User: What is the target, and where does the binder sit?

Reply: It is a cupin domain-containing protein from Actinomycetota, possibly just one domain. The binder, a nanobody, sits along the target's Gly63–Glu67 strand and nearby strands and loops. All structures and binding changes here are computed, with none measured in the lab.

User: Here are the sequences, numbered sequentially rather than by an antibody scheme.

Target: MKFEFVTGAPISEEQALREAAEMGLHAIAYDHQQTEDSEVHFHEFNVNIWLISGEAAFATPDGEIYEAKSGCRLSAPAGWLHQELISPTHRLVLGTNIPASEWTQPIDKTEPGMLRA

Starting nanobody: QVQLQESGGGLVQAGGSLRLSCAASGRTFSDLSMGWFRQAPGKEREFVATISDSGVFTYYTDSVKGRFTISRDNAKNTVYLQMNSLKPDDTAVYYCAANASEVRRLTKVSDADYWGQGTQVTVSS

This is the structural model for those sequences.
Amino acid sequence: MKFEFVTGAPISEEQALREAAEMGLHAIAYDHQQTEDSEVHFHEFNVNIWLISGEAAFATPDGEIYEAKSGCRLSAPAGWLHQELISPTHRLVLGTNIPASEWTQPIDKTEPGMLRA
Amino acid sequence: QVQLQESGGGLVQAGGSLRLSCAASGRTFSDLSMGWFRQAPGKEREFVATISDSGVFTYYTDSVKGRFTISRDNAKNTVYLQMNSLKPDDTAVYYCAANASEVRRLTKVSDADYWGQGTQVTVSS
Repeated sequence: MKFEFVTGAPISEEQALREAAEMGLHAIAYDHQQTEDSEVHFHEFNVNIWLISGEAAFATPDGEIYEAKSGCRLSAPAGWLHQELISPTHRLVLGTNIPASEWTQPIDKTEPGMLRA
Repeated sequence: QVQLQESGGGLVQAGGSLRLSCAASGRTFSDLSMGWFRQAPGKEREFVATISDSGVFTYYTDSVKGRFTISRDNAKNTVYLQMNSLKPDDTAVYYCAANASEVRRLTKVSDADYWGQGTQVTVSS
């Protein structure tokens, strides 16, 4: 699995949750606003993101900046480095291969020894 | 199959203002990220400002922050660069650029799919 980012037609939260379920993912929907650029970090789990509404910006390790909008999908493996950039409120579905009850803190990891894949 | 045409360049005294316009035709303008680049004599073309297709995200090179404002009017298929507090170092040919990659920020020459012909801006001291 590697980072992939795809545009598409707007998708409803209900449809995104169904897609996540069909993929066998643990999924939740929520609103997020990024008020400051994050640190560069990774997660201990694979992520799949459906952007439902609003717009969000993030940076990848090669220095590219993505400006996602409704209908965009993202997938990335555990350990993928990225940085969330200042963005207005947006709604997303997050699907992961590890249920949230099993995630260790901090969820946003910055040191390589935190990866358990 | 996108055509970009700049206007509004000219000669202005230091401290003055100019507004550049770039009219786009050929493809749905609201799908394009738009930007301005400039090239001074003997230098490489450099990024100045960019605006996302929705207008939600704008970004500027450090030397123009607070002085230049990029904006767009999707009803007129036009992007603008308002240039205030101009300095002699702003003297350059200014190019309008567009990127049909709906999601990648237009900040490098290699990001641009379409270019205008350029308009000269000359700032006298």

In the binder's CDR2, Ser52 grazes target Glu67, Asp53 salt-bridges target Lys69, Ser54 hydrogen-bonds target Glu55, and Phe57 lies across target Glu55–Ala57, Glu67, Ser87 and Pro88. Do Ser52→Lys, Asp53→Gly, Ser54→Arg and Phe57→Leu improve affinity?

Reply: No, predicted affinity is poorer, and the candidate has no reliable placement. Losing the broad aromatic contact may contribute, but the substitutions cannot be separated. The start remains the incumbent, the best design so far.

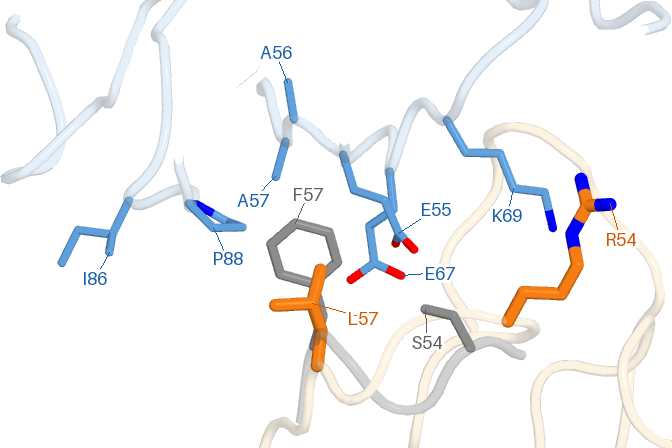
Phe57→Leu and Ser54→Arg overlaid on the earlier pose near target Glu55, Glu67 and Pro88, with old side chains gray, new ones orange and target residues blue. In every panel, a dashed line is a polar contact in that particular model; the text counts only contacts that most of the models share.

User: In CDR3, Glu102 brushes target Thr7 and Lys69. Val103 rests against target Phe5 and Thr7 and shares a backbone hydrogen bond with target Glu67. Do Glu102→Ser and Val103→Gly strengthen the hold?

Reply: Yes, binding is predicted to strengthen, and both carry forward. Ser102 grazes target Phe5 and Thr7, while Gly103 keeps only the backbone bond. Less bulk, or less negative charge beside an acidic strand, may help.

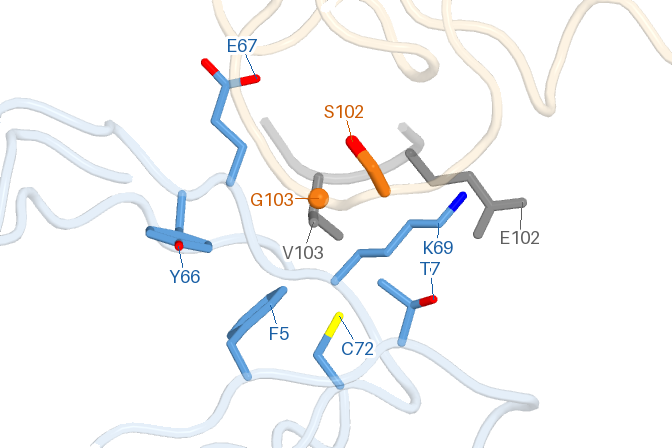
Val103→Gly and Glu102→Ser beside target Phe5, Thr7 and Glu67.

User: Ser52 lightly contacts target Glu55 and Glu67, and Gly103 bonds to the latter's backbone. How would you classify binding after Ser52→Glu and Gly103→Tyr?

Reply: Greatly decreased in the prediction, with no dependable pose. Glu52 may repel the target's glutamates, and Tyr103 may crowd its strand.

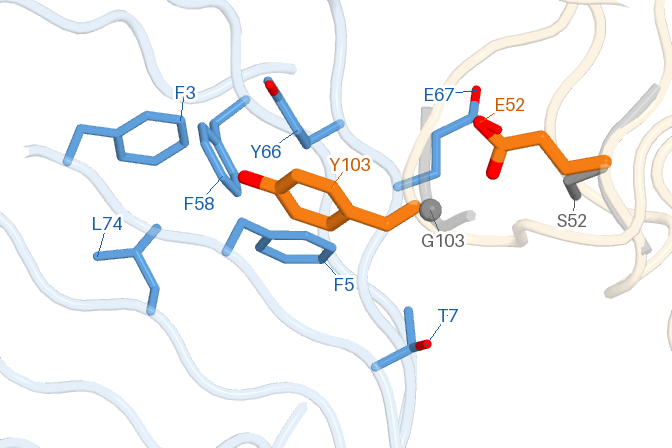
Gly103→Tyr and Ser52→Glu overlaid on the earlier pose near target Phe5, Tyr66 and Glu67.

User: Arg105 pairs backbones with target Ile65, leans on Ile65 and Glu67, and salt-bridges Glu67. Following Arg105→Met, how does the binder compare?

Reply: It is predicted to bind far better and becomes the incumbent. Met105 keeps both interactions with target Ile65 but releases Glu67, which binder Ser52 now hydrogen-bonds. Binder Asp53 ends up near that glutamate, and Ser54 loses its bond to target Glu55. Methionine probably suits the hydrophobic isoleucine while freeing Glu67 for CDR2, so a salt bridge can be worth surrendering.

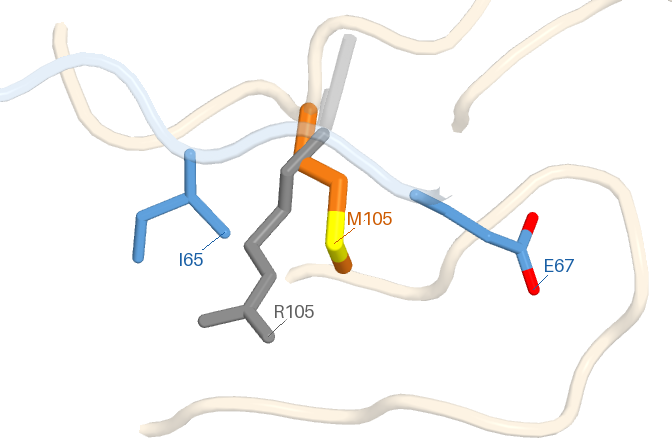
Arg105→Met beside target Ile65 and Glu67.

User: Ser52's side chain and Gly103's backbone now both hydrogen-bond target Glu67. Do Ser52→Asp and Gly103→Arg give better affinity?

Reply: No, predicted affinity is far poorer, and the placement is uncertain. Aspartate would bring like charge to target Glu67, and arginine may not fit.

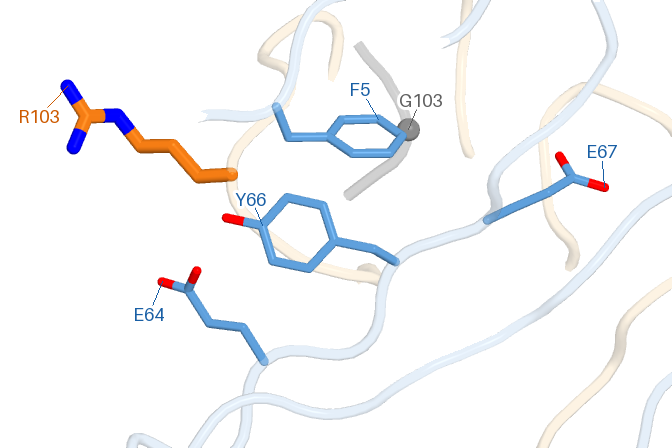
Gly103→Arg overlaid on the earlier pose near target Phe5, Tyr66 and Glu67.

User: Asp53 salt-bridges target Lys69 but sits close to target Glu67. Asn99 has no lasting contact. Do Asp53→Ser and Asn99→Leu tighten binding?

Reply: Yes, modelled binding strengthens, and both are kept. Ser53 hydrogen-bonds target Glu67 and Lys69, while Leu99 makes no stable contact. A neutral hydroxyl plausibly serves both charges without repulsion, though Leu99 could contribute indirectly.

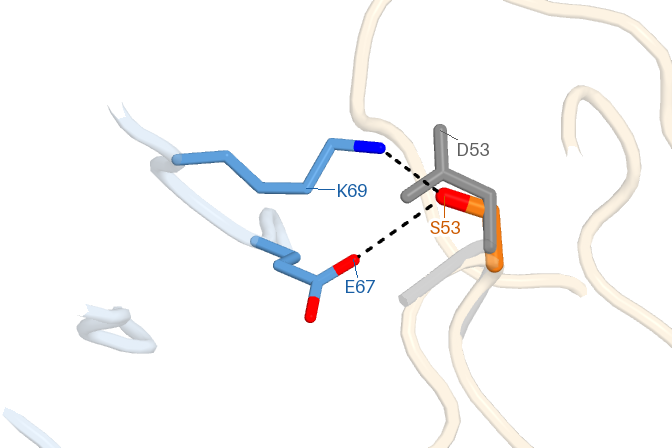
Asp53→Ser beside target Glu67 and Lys69.

User: Ser52 bonds to target Glu67, and Ser53 to Glu67 and Lys69. Ser102 skims target Phe5–Thr7 and Tyr66, and Lys108 bonds to target Asp62's backbone. Classify the effect of Ser52→Thr, Ser53→Ala, Ser102→Gly and Lys108→Arg.

Reply: Predicted binding is sharply decreased. Thr52 preserves its contacts and Gly102 still grazes the target, but Ala53 and Arg108 lose their predecessors' hydrogen bonds. Those losses are the likeliest cause.

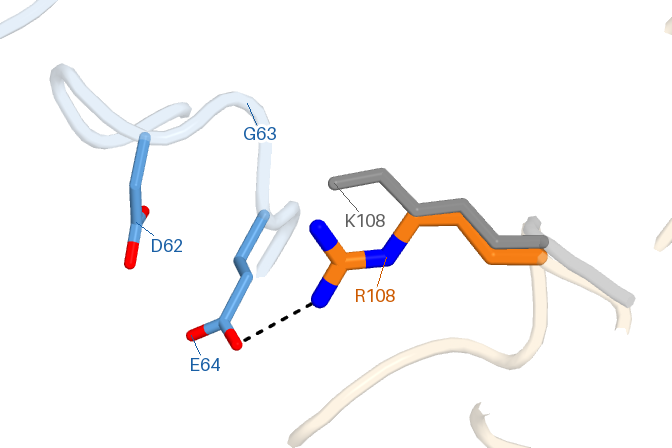
Lys108→Arg near target Asp62, Gly63 and Glu64.

User: Tyr59 lies against target Ile65 and Leu85. How does the binder fare following Tyr59→Arg?

Reply: It is expected to bind comparably, so Tyr59 stays. Arg59 retains target Ile65 but loses Leu85, and binder Lys108 loses its bond to target Asp62. The contacts do not explain why this costs so little.

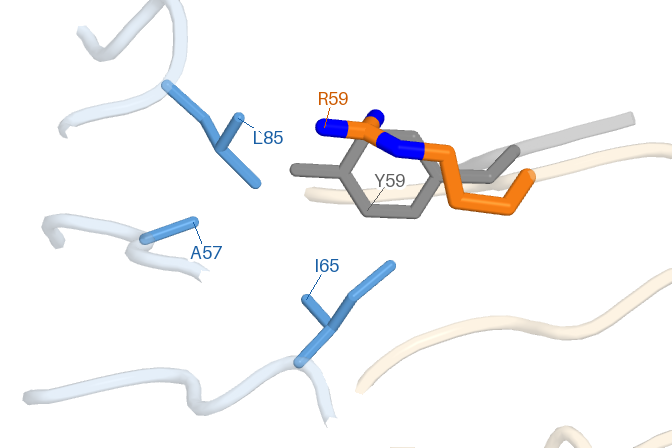
Tyr59→Arg near target Ala57, Ile65 and Leu85.

User: Ser52, Ser54 and Gly103 all hydrogen-bond target Glu67. Arg104 rests on target Glu64 and Tyr66, salt-bridging the glutamate. Do Ser52→Asp, Ser54→Ile, Gly103→Leu and Arg104→Gln raise affinity?

Reply: No, computed affinity is much poorer, with no trustworthy pose. Removing hydroxyls around target Glu67, adding bulk and neutralizing Glu64's partner could each hurt.

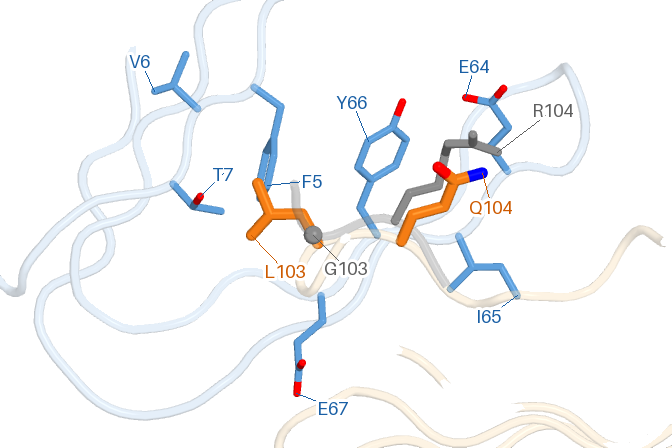
Gly103→Leu and Arg104→Gln overlaid on the earlier pose near target Glu64, Tyr66 and Glu67.

User: Ser54 bonds to target Glu67 through backbone and side chain, Gly103 through backbone alone. Do Ser54→Pro and Gly103→Asn strengthen the hold?

Reply: No, predicted binding gets much weaker. Asn103 keeps the backbone bond and adds contacts with target Phe5 and Thr7, while binder Thr107 engages target Gly63 and Ile65. However, Pro54 only brushes target Glu67, binder Ser53 loses its bond there, and binder Arg104 loses packing against target Glu64. Proline has neither an amide hydrogen nor a hydroxyl, which probably unravels CDR2's grip.

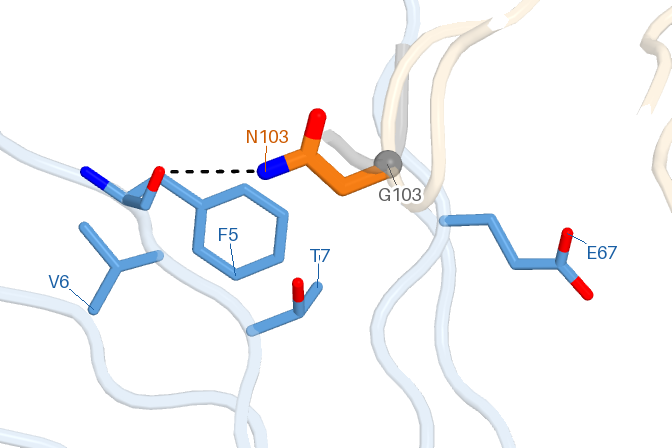
Gly103→Asn beside target Phe5, Thr7 and Glu67.

User: Ser52 nestles against target Glu67 and bonds to it, while Ser102 skims target Phe5–Thr7 and Tyr66. How would you classify Ser52→Asn with Ser102→Thr?

Reply: Modelled binding is greatly decreased. Asn52 bonds to target Glu55 and Glu67, and Thr102 just brushes target Thr7. Binder Ser54 switches from Glu67 to Glu55, and Ser53 also releases Glu67. The disturbed serine cluster seems to outweigh gains elsewhere, including a salt bridge from binder Lys108 to target Glu64.

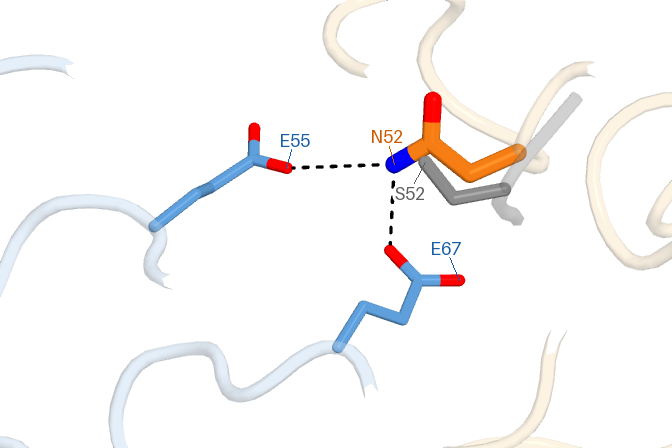
Ser52→Asn beside target Glu55 and Glu67.

User: Ser53 links target Glu67 and Lys69, and Ser102 has only glancing contacts. Following Ser53→Trp and Ser102→Gly, how does binding compare?

Reply: It is predicted to be worse. Trp53 spreads over target Thr7, Glu67, Lys69 and Cys72 and bonds to Glu67, but no longer to Lys69. Gly102 grazes target Phe5 and Thr7. Extra surface may not replace the lost polar bond, although glycine could also loosen CDR3.

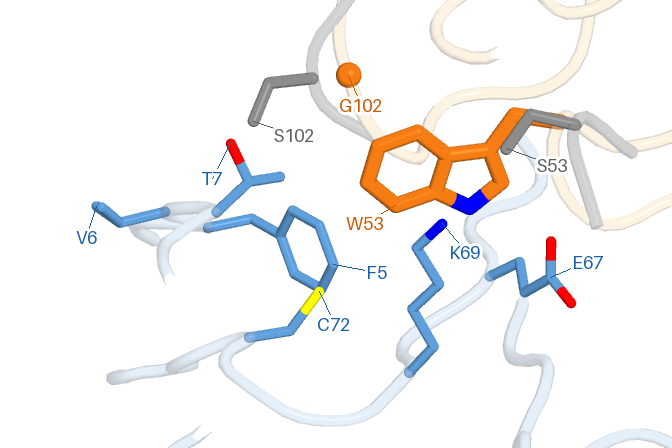
Ser53→Trp and Ser102→Gly near target Thr7, Glu67, Lys69 and Cys72.

User: Ser52 and Gly103 bond to target Glu67, Met105 holds target Ile65, and Thr107 brushes target Gly63 and Ile65. Do Ser52→Lys, Gly103→Arg, Met105→Ser and Thr107→Ile improve affinity?

Reply: No, predicted affinity is far poorer, and no convincing pose emerges. Long side chains may crowd target Glu67 despite their opposite charge, and serine offers Ile65 little hydrophobic surface.

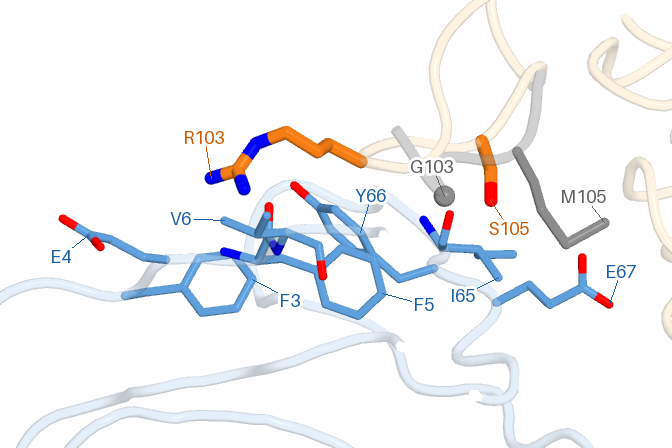
Gly103→Arg and Met105→Ser overlaid on the earlier pose near target Phe5, Ile65 and Glu67.

User: Thr107 brushes target Gly63 and Ile65, while Ala100, Val109 and Asp111 have no persistent contacts. Do Ala100→Glu, Thr107→Asn, Val109→Glu and Asp111→Tyr strengthen binding?

Reply: Yes, predicted binding strengthens, and this candidate becomes the incumbent. Asn107 bonds to target Gly63's backbone and rests against Ile65. Tyr111 lies on target Glu64, and binder Lys108 gains contact with Gly63. Neither new glutamate steadily touches the target. A longer grip along the strand probably helps, though no substitution is isolated.

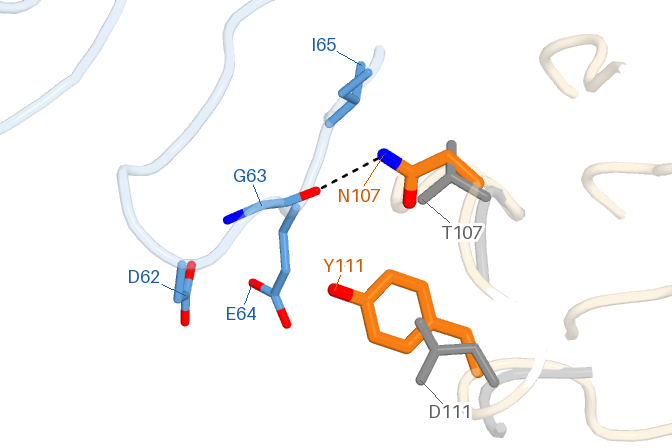
Thr107→Asn and Asp111→Tyr beside target Gly63, Glu64 and Ile65.

User: Ser102 grazes target Phe5, Thr7 and Tyr66, and Met105 holds target Ile65 by backbone and side chain. Classify the effect of Ser102→Met and Met105→Phe.

Reply: Strongly decreased, according to the prediction. Met102 remains peripheral. Phe105 keeps target Ile65 but extends onto Tyr66 and Glu67, and binder Ser54 loses its backbone bond to Glu67. Like the original arginine, the ring may intrude where CDR2 meets that glutamate.

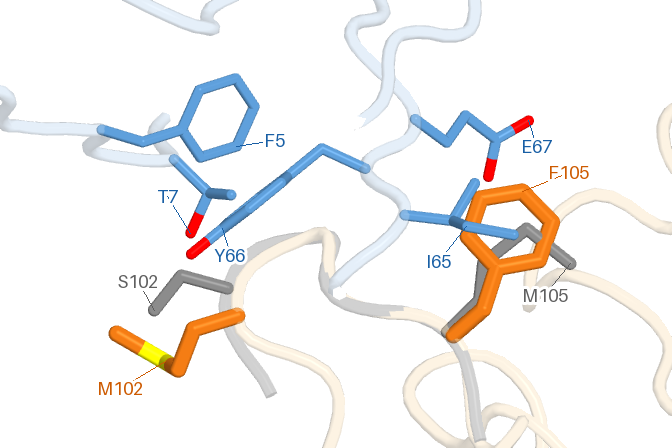
Met105→Phe and Ser102→Met near target Phe5, Thr7, Ile65 and Glu67.

User: Ser102 still has those light contacts. Following Ser102→His alone, how does the binder compare?

Reply: It is predicted to bind comparably, so Ser102 stays. His102 only skims target Phe5 and Thr7, suggesting room for some variation here.

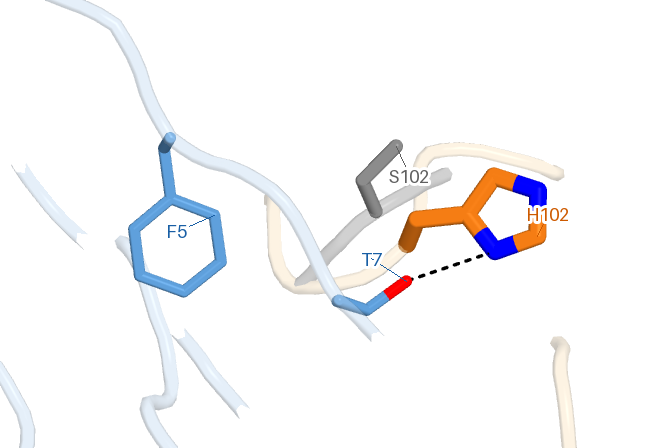
Ser102→His near target Phe5 and Thr7.

User: Which design is best overall?

Reply: The incumbent, carrying Asp53→Ser, Asn99→Leu, Ala100→Glu, Glu102→Ser, Val103→Gly, Arg105→Met, Thr107→Asn, Val109→Glu and Asp111→Tyr. It is predicted to bind far better than the start, with a confidently modelled interface.

Final sequence: QVQLQESGGGLVQAGGSLRLSCAASGRTFSDLSMGWFRQAPGKEREFVATISSSGVFTYYTDSVKGRFTISRDNAKNTVYLQMNSLKPDDTAVYYCAALESSGRMLNKESYADYWGQGTQVTVSS

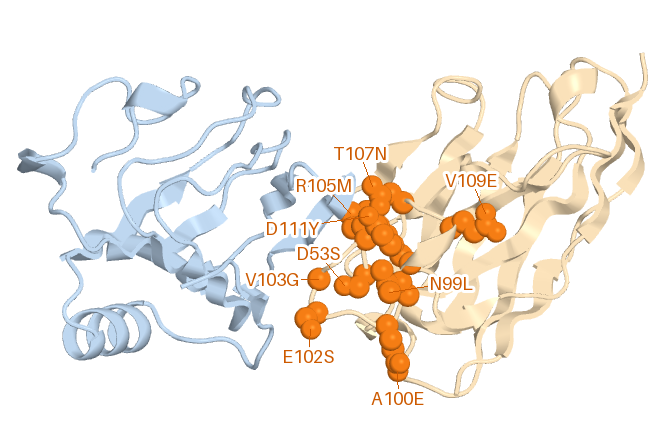
The whole final complex, with the target pale blue, the binder pale orange and side chains that differ from the start as orange spheres.

User: What does this target want from a binder?

Reply: The predictions favor small, neutral hydrogen-bond donors around target Glu67: serines at binder positions 52, 53 and 54, with Ser53 also reaching target Lys69. They favor CDR3 pairing its backbone with the target strand through Gly103 and Met105, whose flexible hydrophobic side chain covers target Ile65.

In the best model, binder Arg104 supplies positive charge for target Glu64, and polar Asn107 and Lys108 bond to the target's backbone at Gly63 and Asp62. Aromatic Tyr111 covers target Glu64, while binder Val56 and Phe57 cover target Glu55 and Pro88. None of these is tested alone. Binder positions 59 and 102 each tolerate an alternative.

The predictions disfavor charge or bulk at binder positions 52 and 103, losing the hydroxyls at 53 and 54, and a side chain at 105 that reaches target Glu67. Most of that evidence comes from combined substitutions, and only the preference for methionine over arginine at 105 is isolated.